Designing a minibinder against a TrpR-like protein

The target is the TrpR-like protein YerC/YecD from Ruminococcus.

Its sequence is: MKKERQNADQEALFEAILTLRSPEECYAFFKDLCTYQELNAMAQRLQVAKMLHSGHVFHEIVEETGASTATISRVNRAIKDGCDGYQIIFDRTESPEPPKE

The minibinder starts as: HNYHKISEEEFEELMDLYYDLMDYLDDNYDDPAVDNFLNNAGIAIIYMFELGYSYDREALESAYDDLAAVLEAAGDEEALAEARELFEAIIAQ

Folding the sequences together gives this model.
Amino acid sequence: MKKERQNADQEALFEAILTLRSPEECYAFFKDLCTYQELNAMAQRLQVAKMLHSGHVFHEIVEETGASTATISRVNRAIKDGCDGYQIIFDRTESPEPPKE
Amino acid sequence: HNYHKISEEEFEELMDLYYDLMDYLDDNYDDPAVDNFLNNAGIAIIYMFELGYSYDREALESAYDDLAAVLEAAGDEEALAEARELFEAIIAQ
Repeated sequence: MKKERQNADQEALFEAILTLRSPEECYAFFKDLCTYQELNAMAQRLQVAKMLHSGHVFHEIVEETGASTATISRVNRAIKDGCDGYQIIFDRTESPEPPKE
Repeated sequence: HNYHKISEEEFEELMDLYYDLMDYLDDNYDDPAVDNFLNNAGIAIIYMFELGYSYDREALESAYDDLAAVLEAAGDEEALAEARELFEAIIAQ
């Protein structure tokens, strides 16, 4: 079925991303995979998500990022009612366990 | 300054309508009228709540008219009713 092939294609993409081991490898892969506009749009959405997570209000986010209110609303909806994907990233980037020393 | 002109309860009610319409339109339409309306409606709702500022009513009305034309051409009576409900709730503030 078409849906089963789309899921397999998505899984292959996720598996490829999971092999990346450095920012340099991420840059090389996403730069080749995406248009400039696609990559910038994804980076903008992450910046919006970080600002929402930090407690910024919408007008501050518009001023800082230039994102449209529709974009900010879509990111806010995903944080509030989505799959917790942004929260996974925040948990891993904001609270590294300090070394024992 | 006249910040937070609408109440939190009014804001939440408007945003519930907004998100339901946004989810539907994003899934079913690929037309610039969608984002144009969502941007103008979002500005109106969010800036009334966060800043207490007036919004550009003529821009919102024009964006609504354009979206309504797309929905009418598609014969999507339910989406048109939802868009009208949101639009009317915003301008009633």

Every structure and every change in binding described here comes from prediction, and none from measurement.

We begin with Y19D, N39D and L51P in the binder, a mutant predicted to bind far more weakly than the starting design, our incumbent. Originally, Tyr19 rests against the target's Ser73 and Arg77 and hydrogen-bonds to its Asn76. Asn39 hydrogen-bonds to target Ser68, Thr69 and Ala70, and Leu51 touches target His59. The mutant cannot be placed reliably, so its contacts are unknown, but losing the aromatic ring or putting proline in a helix could be responsible.

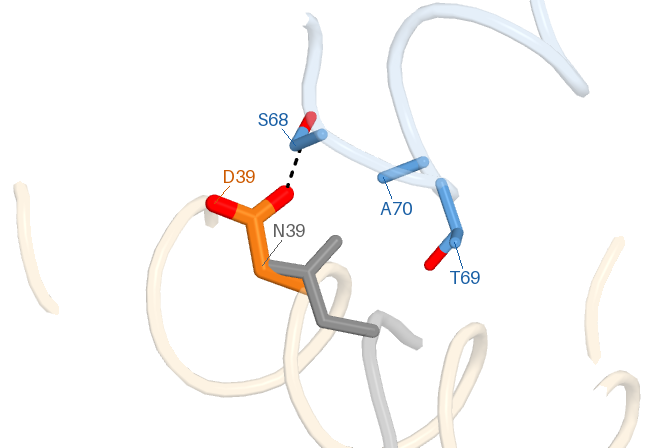
N39D beside target Ser68, Thr69 and Ala70, with the old side chain in gray, the new one in orange and target residues in blue. Throughout, dashed lines are the polar contacts of just the one model drawn; a bond that most other predictions lack is treated as absent in the text.

With D23E and D35L, predicted affinity is much lower. In the incumbent, Asp23 forms a salt bridge with target Arg77, and Asp35 with target Arg74. Glutamate keeps the charge but reaches farther, while leucine offers arginine no polar partner. Either might matter, and there is no dependable model of the complex to consult.

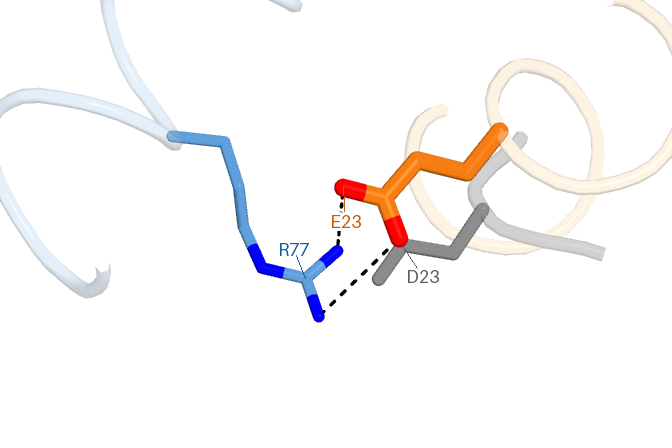
D23E in the binder, shown with target Arg77.

The combination Y47N, E50R and L51Q is predicted to be strongly deleterious. The binder's Tyr47 and Leu51 normally lie against target His59. Its Glu50 leans on target Val57 and Phe58, hydrogen-bonding to the backbone of Phe58 and His59 and to the histidine side chain. Arginine cannot accept hydrogen bonds as a carboxylate does, which may be one reason no clear binding mode emerges.

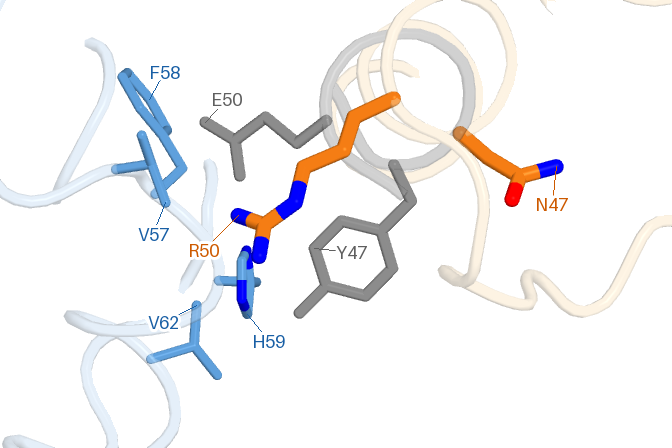
E50R and Y47N, laid onto the incumbent's pose, with target Val57, Phe58, His59 and Val62.

Next come Y18E and L51F, and this mutant is predicted to bind much more weakly. Binder Tyr18 had rested on target Ser73, and binder Leu51 on target His59. The new arrangement is uncertain, but a charge replacing the ring at 18, or extra bulk at 51, could disturb that packing.

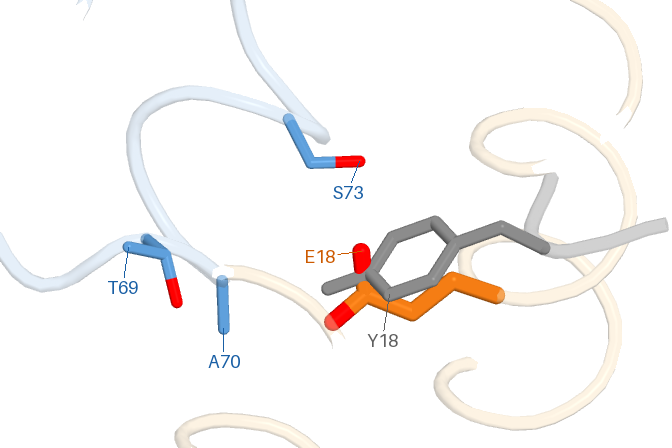
Y18E near target Thr69, Ala70 and Ser73.

M22F, N39L and I43L together lower predicted affinity sharply and leave the binder's placement in doubt. The incumbent's flexible Met22 fits against target Ser73, Arg74 and Arg77, where a rigid ring may fit poorly. Leucine at 39 cannot make asparagine's side-chain hydrogen bonds. The swap at Ile43, which touches target Thr69, is chemically the mildest.

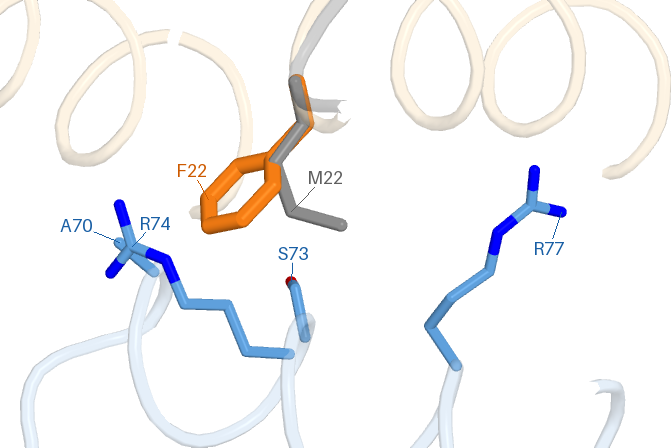
M22F, superimposed on the incumbent's pose, with target Ala70, Ser73, Arg74 and Arg77.

For D20T, E50R and L51Y, the prediction is far weaker binding. Threonine lacks the charge that paired Asp20 with target Arg77, arginine reverses the charge facing the backbone of target Phe58 and His59, and tyrosine adds bulk beside that histidine. The reversal is a plausible culprit, though no trustworthy structure confirms it.

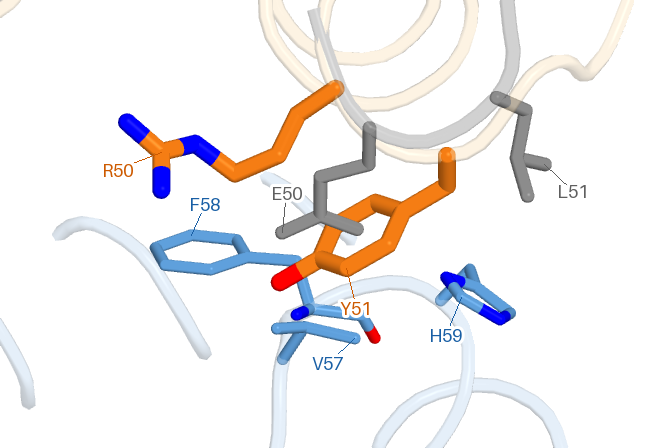
E50R and L51Y, laid onto the incumbent's pose, beside target Val57, Phe58 and His59.

Now take Y18L, D35S and L51N, which are predicted to be highly deleterious. All three shorten or reshape binder side chains that met the target, at its Ser73, Arg74 and His59 respectively. Serine may be too short to reach the arginine, and asparagine may be a poor substitute for leucine's nonpolar surface. The modelled complex is too uncertain to say.

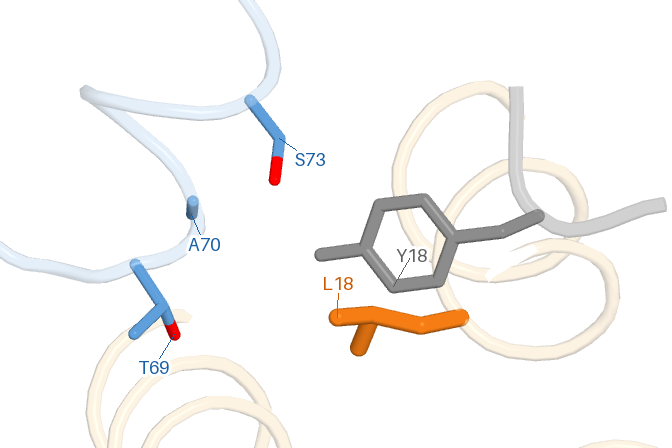
Y18L with target Thr69, Ala70 and Ser73.

The mutant carrying Y3F, Y18L and I46M is predicted to bind more tightly, and it becomes the incumbent. Where Ile46 touched only target Phe58, Met46 also reaches target His59 and Thr69, and binder Met15 now meets that phenylalanine too. Leu18 only grazes target Ser73, and residue 3, in a binder loop, has no lasting contact before or after. Methionine's reach and flexibility seem the likeliest explanation, although the mutations are not tested separately. We also learn that Y18L can be accommodated, which shifts suspicion to its partners in the previous mutant.

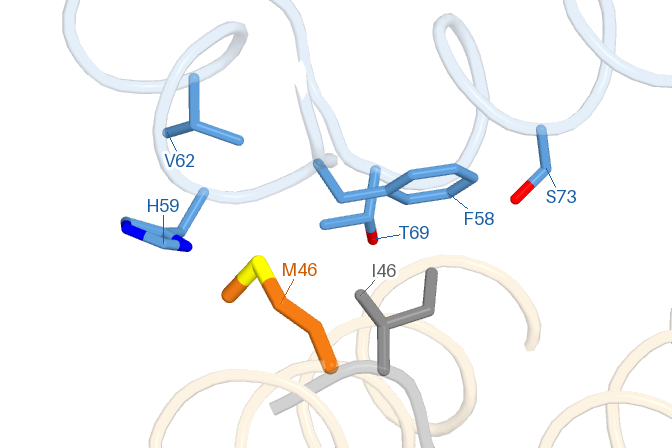
I46M among target Phe58, His59, Val62, Thr69 and Ser73.

Adding Y19A and I43F to this new incumbent makes predicted affinity far lower, with no well-defined complex. Alanine removes both the ring that lay on target Ser73 and Arg77 and the hydroxyl available to target Asn76. Phenylalanine at 43 may also crowd target Thr69.

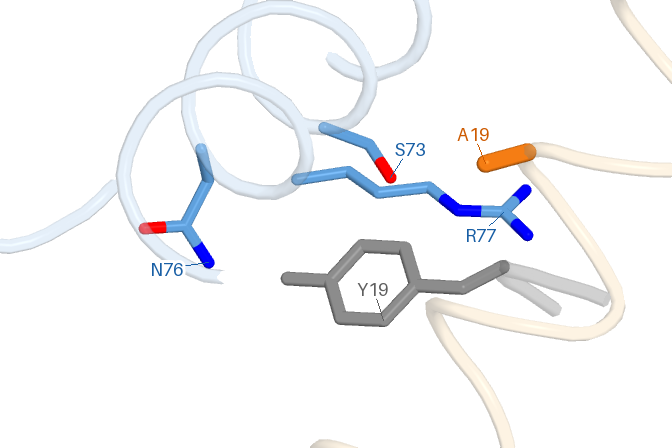
Y19A facing target Ser73, Asn76 and Arg77.

N39H, G42Y and E50K give a mutant expected to bind much more weakly. In the incumbent, Asn39 hydrogen-bonds to target Thr69 and Ala70, and Gly42 just brushes that threonine, so there may be little room for two rings. Lysine, meanwhile, cannot accept the hydrogen bonds that Glu50 takes from the target backbone. Where this mutant would sit is unclear.

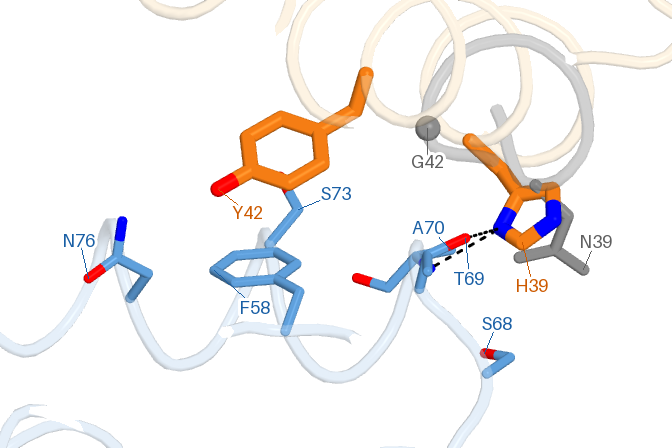
N39H and G42Y with target Phe58, Ser68, Thr69, Ala70, Ser73 and Asn76.

D20E, D35N and I43L are predicted to be roughly neutral, so the incumbent stays. Glu20 preserves the salt bridge to target Arg77, and Asn35 replaces the salt bridge to target Arg74 with a hydrogen bond. Leu43 still touches target Thr69 and adds a hydrogen bond from its own backbone, while binder Met46 loses touch with that threonine. Apparently a neutral polar group can serve at 35, at least in this company.

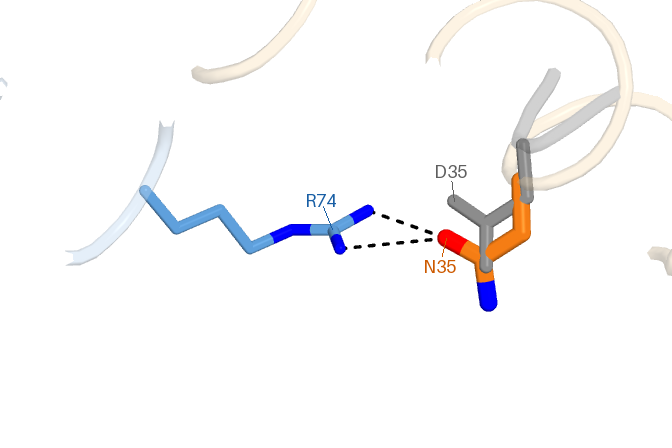
D35N next to target Arg74.

With Y19S, M22W and M46F, we see a large drop in predicted affinity and no credible docking. Serine is probably too small to cover target Ser73 and Arg77 as Tyr19 does. Both binder methionines, each fitted against several target residues, become rigid aromatics that may be unable to follow the same surfaces.

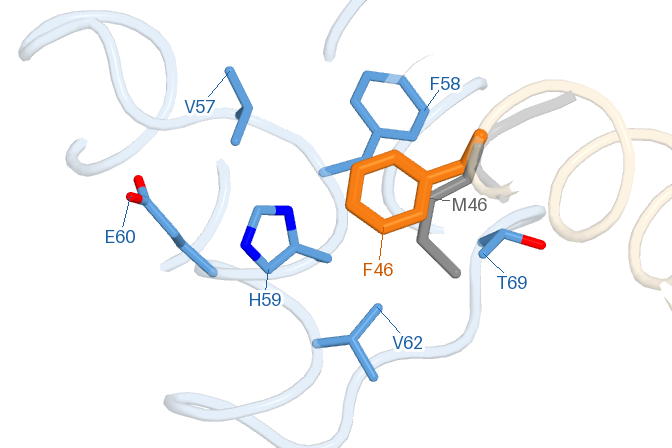
M46F, overlaid on the incumbent's pose, with target Val57, Phe58, His59, Glu60, Val62 and Thr69.

The set L18E, M46L and E50D is predicted to be severely deleterious. Aspartate keeps the charge of Glu50 but may fall short of the backbone of target Phe58 and His59. Leucine similarly lacks the reach of Met46, and glutamate puts a charge where Leu18 skimmed target Ser73. These remain inferences, since the mutant's own contacts are unresolved.

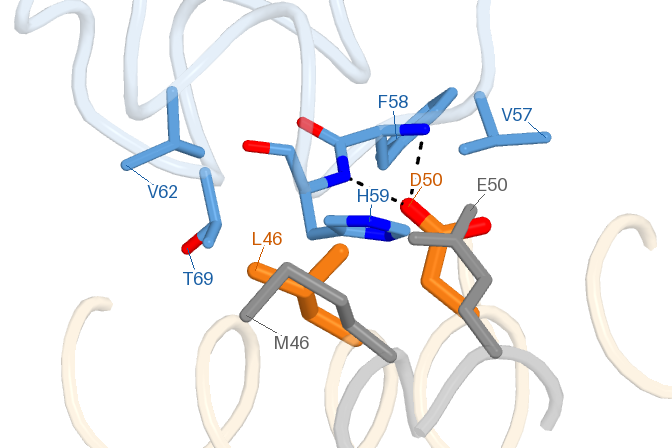
E50D and M46L near target Val57, Phe58, His59, Val62 and Thr69.

Pairing D20F with L51R yields a design predicted to bind far more weakly, with no settled position on the target. Phenylalanine gives up the salt bridge to target Arg77 and places a large hydrophobic group at a polar site. Arginine replaces the leucine against target His59 with a long, charged chain. Either substitution could be a poor fit.

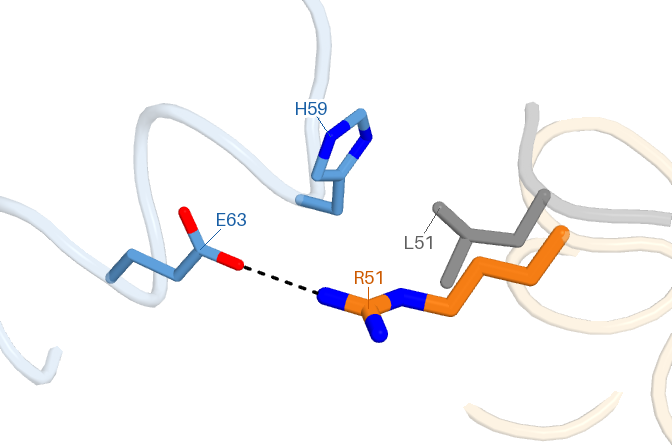
L51R beside target His59 and Glu63.

For L18I and Y19M, predicted affinity is again much lower. Leu18 has little contact to lose, although a beta-branched residue may suit its helix less well. Methionine at 19 stays hydrophobic but offers neither a flat face to target Arg77 nor a hydroxyl to target Asn76. The modelling gives no reliable view of the new interface.

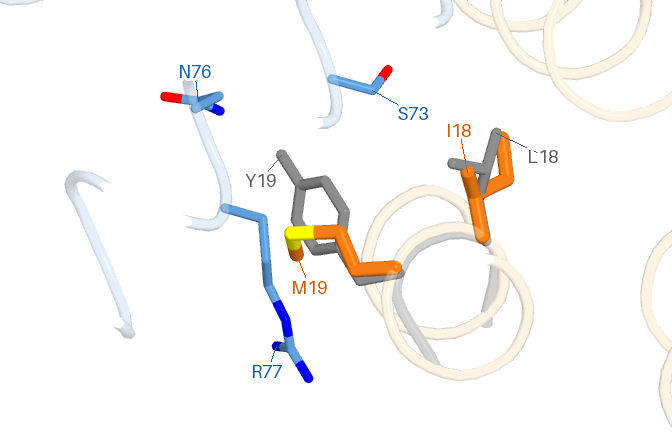
Y19M and L18I, placed on the incumbent's pose, with target Ser73, Asn76 and Arg77.

Y19F and M46F are predicted to weaken binding greatly. The first removes only the hydroxyl, the likely partner of target Asn76. The second puts a stiff ring where methionine lay against target Phe58, His59 and Thr69. With the bound geometry uncertain, we cannot separate a lost hydrogen bond from crowding.

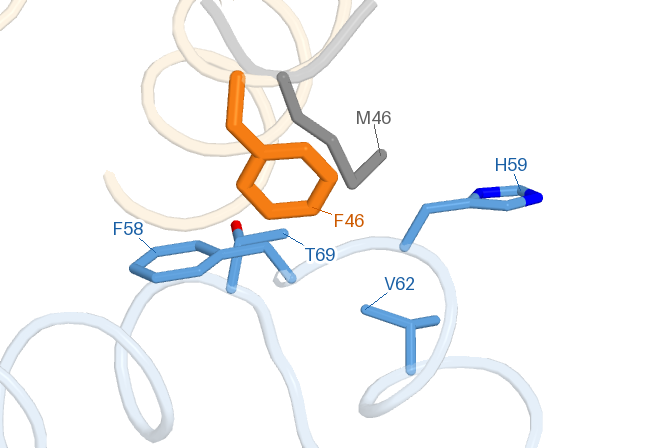
M46F with target Phe58, His59, Val62 and Thr69.

N39D and A79G are predicted to be beneficial, and both pass into the incumbent. Asn39 had hydrogen-bonded to the backbone of target Ala70 and, through its own backbone, to target Thr69. Asp39 gives up the former, keeps the latter, touches target Ser68, and bonds to both the backbone and the side chain of Thr69. A carboxylate suits the start of a helix, where backbone NH groups are exposed, and that may explain the gain, since binder residue 79 makes no persistent contact.

Elsewhere, the backbone of binder Ile43 gains a hydrogen bond to target Thr69, while binder Asp20 loses its salt bridge to target Arg77. Recall that N39D was also in our first mutant, whose outcome now looks more attributable to Y19D or L51P, though the background differs.

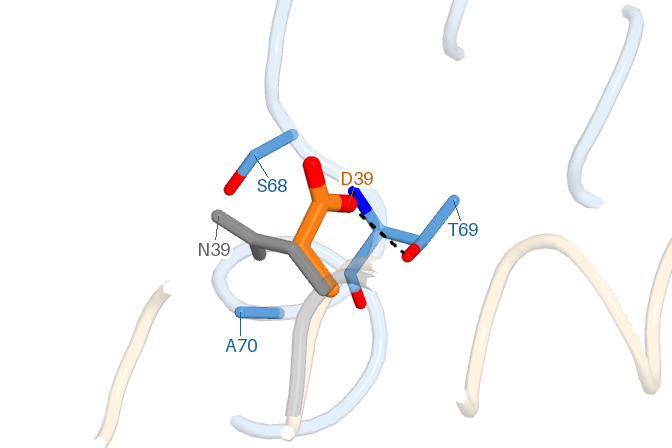
N39D alongside target Ser68, Thr69 and Ala70.

Introducing L18K, M22R and D39E leaves predicted affinity far lower and the complex poorly defined. Two positive charges arrive near target Arg74 and Arg77, against which Met22 had rested, so repulsion is plausible. Glutamate at 39 may also be too long to reproduce aspartate's hydrogen bonds with target Thr69.

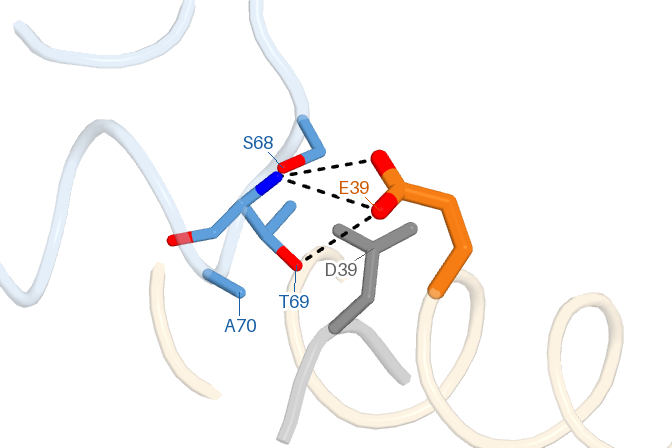
D39E with target Ser68, Thr69 and Ala70.

With V34I, M48G and D65N, the mutant is predicted to bind more tightly and takes over as incumbent. Binder residue 34 only skims target Arg74 as either valine or isoleucine, and binder residues 48 and 65 have no stable target contact, so their own contacts do not explain the result. The packing shifts elsewhere. Binder Phe11 replaces Met15 against target Phe58, binder Leu38 meets target Ala70, and binder Met46 trades target His59 for Ser73. The helices may have settled a little differently, but no single mutation can take the credit.

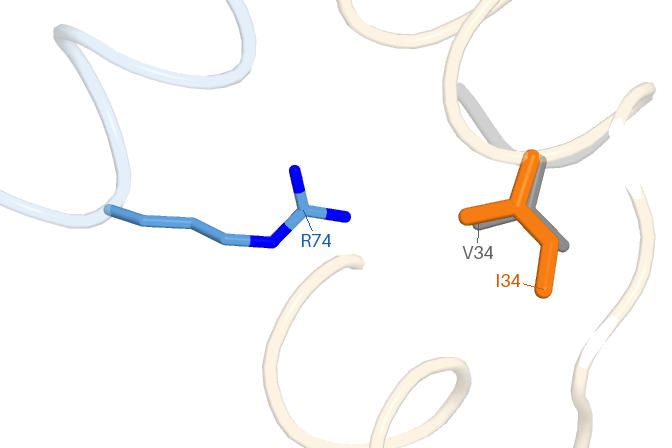
V34I near target Arg74.

That mutant is the best design overall, and it is predicted to bind far more tightly than the start, with a confidently modelled interface. It carries Y3F, Y18L, V34I, N39D, I46M, M48G, D65N and A79G.

Its sequence is: HNFHKISEEEFEELMDLLYDLMDYLDDNYDDPAIDNFLDNAGIAIMYGFELGYSYDREALESAYNDLAAVLEAAGDEEGLAEARELFEAIIAQ

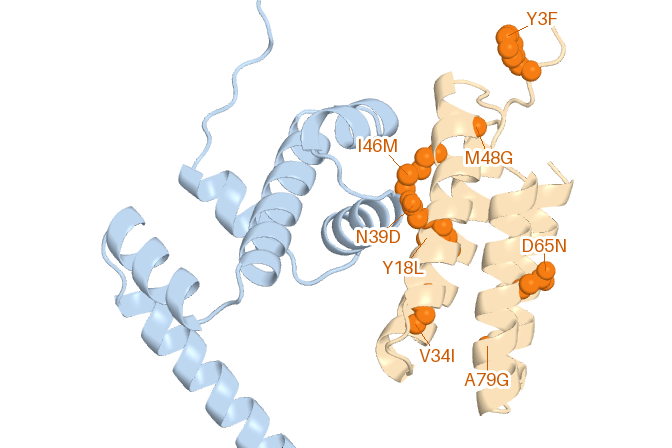
The whole final complex, with the target in pale blue, the binder in pale orange and the side chains that differ from the start as orange spheres.

So what does this target want from a binder? On the binder's first helix, the predictions favor tyrosine at 19, to lie on target Ser73 and Arg77 and hydrogen-bond to Asn76, with a flexible methionine nearby at 22. Acidic binder residues at 23, 26 and 35 pair with target Arg77 and Arg74. Asparagine appears acceptable at 35, and the salt bridge from position 20 seems dispensable.

On the second helix, they favor a short carboxylate at 39 for target Thr69, isoleucine or leucine at 43, and methionine at 46 to span target Phe58, Thr69 and Ser73. A full-length glutamate at 50 meets the backbone of target Phe58 and His59, while binder Tyr47 and Leu51 cover that histidine. Binder Phe11 and Leu38 add nonpolar packing against target Phe58 and Ala70, respectively.

The predictions argue against replacing the binder's Tyr19, Glu50 or Leu51, putting aromatic rings at 22, 42, 43 or 46, enlarging residue 39, or placing a charge at 18 or a positive one at 22. Because every mutant combines several mutations, these are patterns across designs, and the cost of any one substitution remains uncertain. Overall, the predictions favor flexible nonpolar side chains where the surfaces meet closely, and carboxylates of the appropriate length facing the target's arginines and exposed backbone.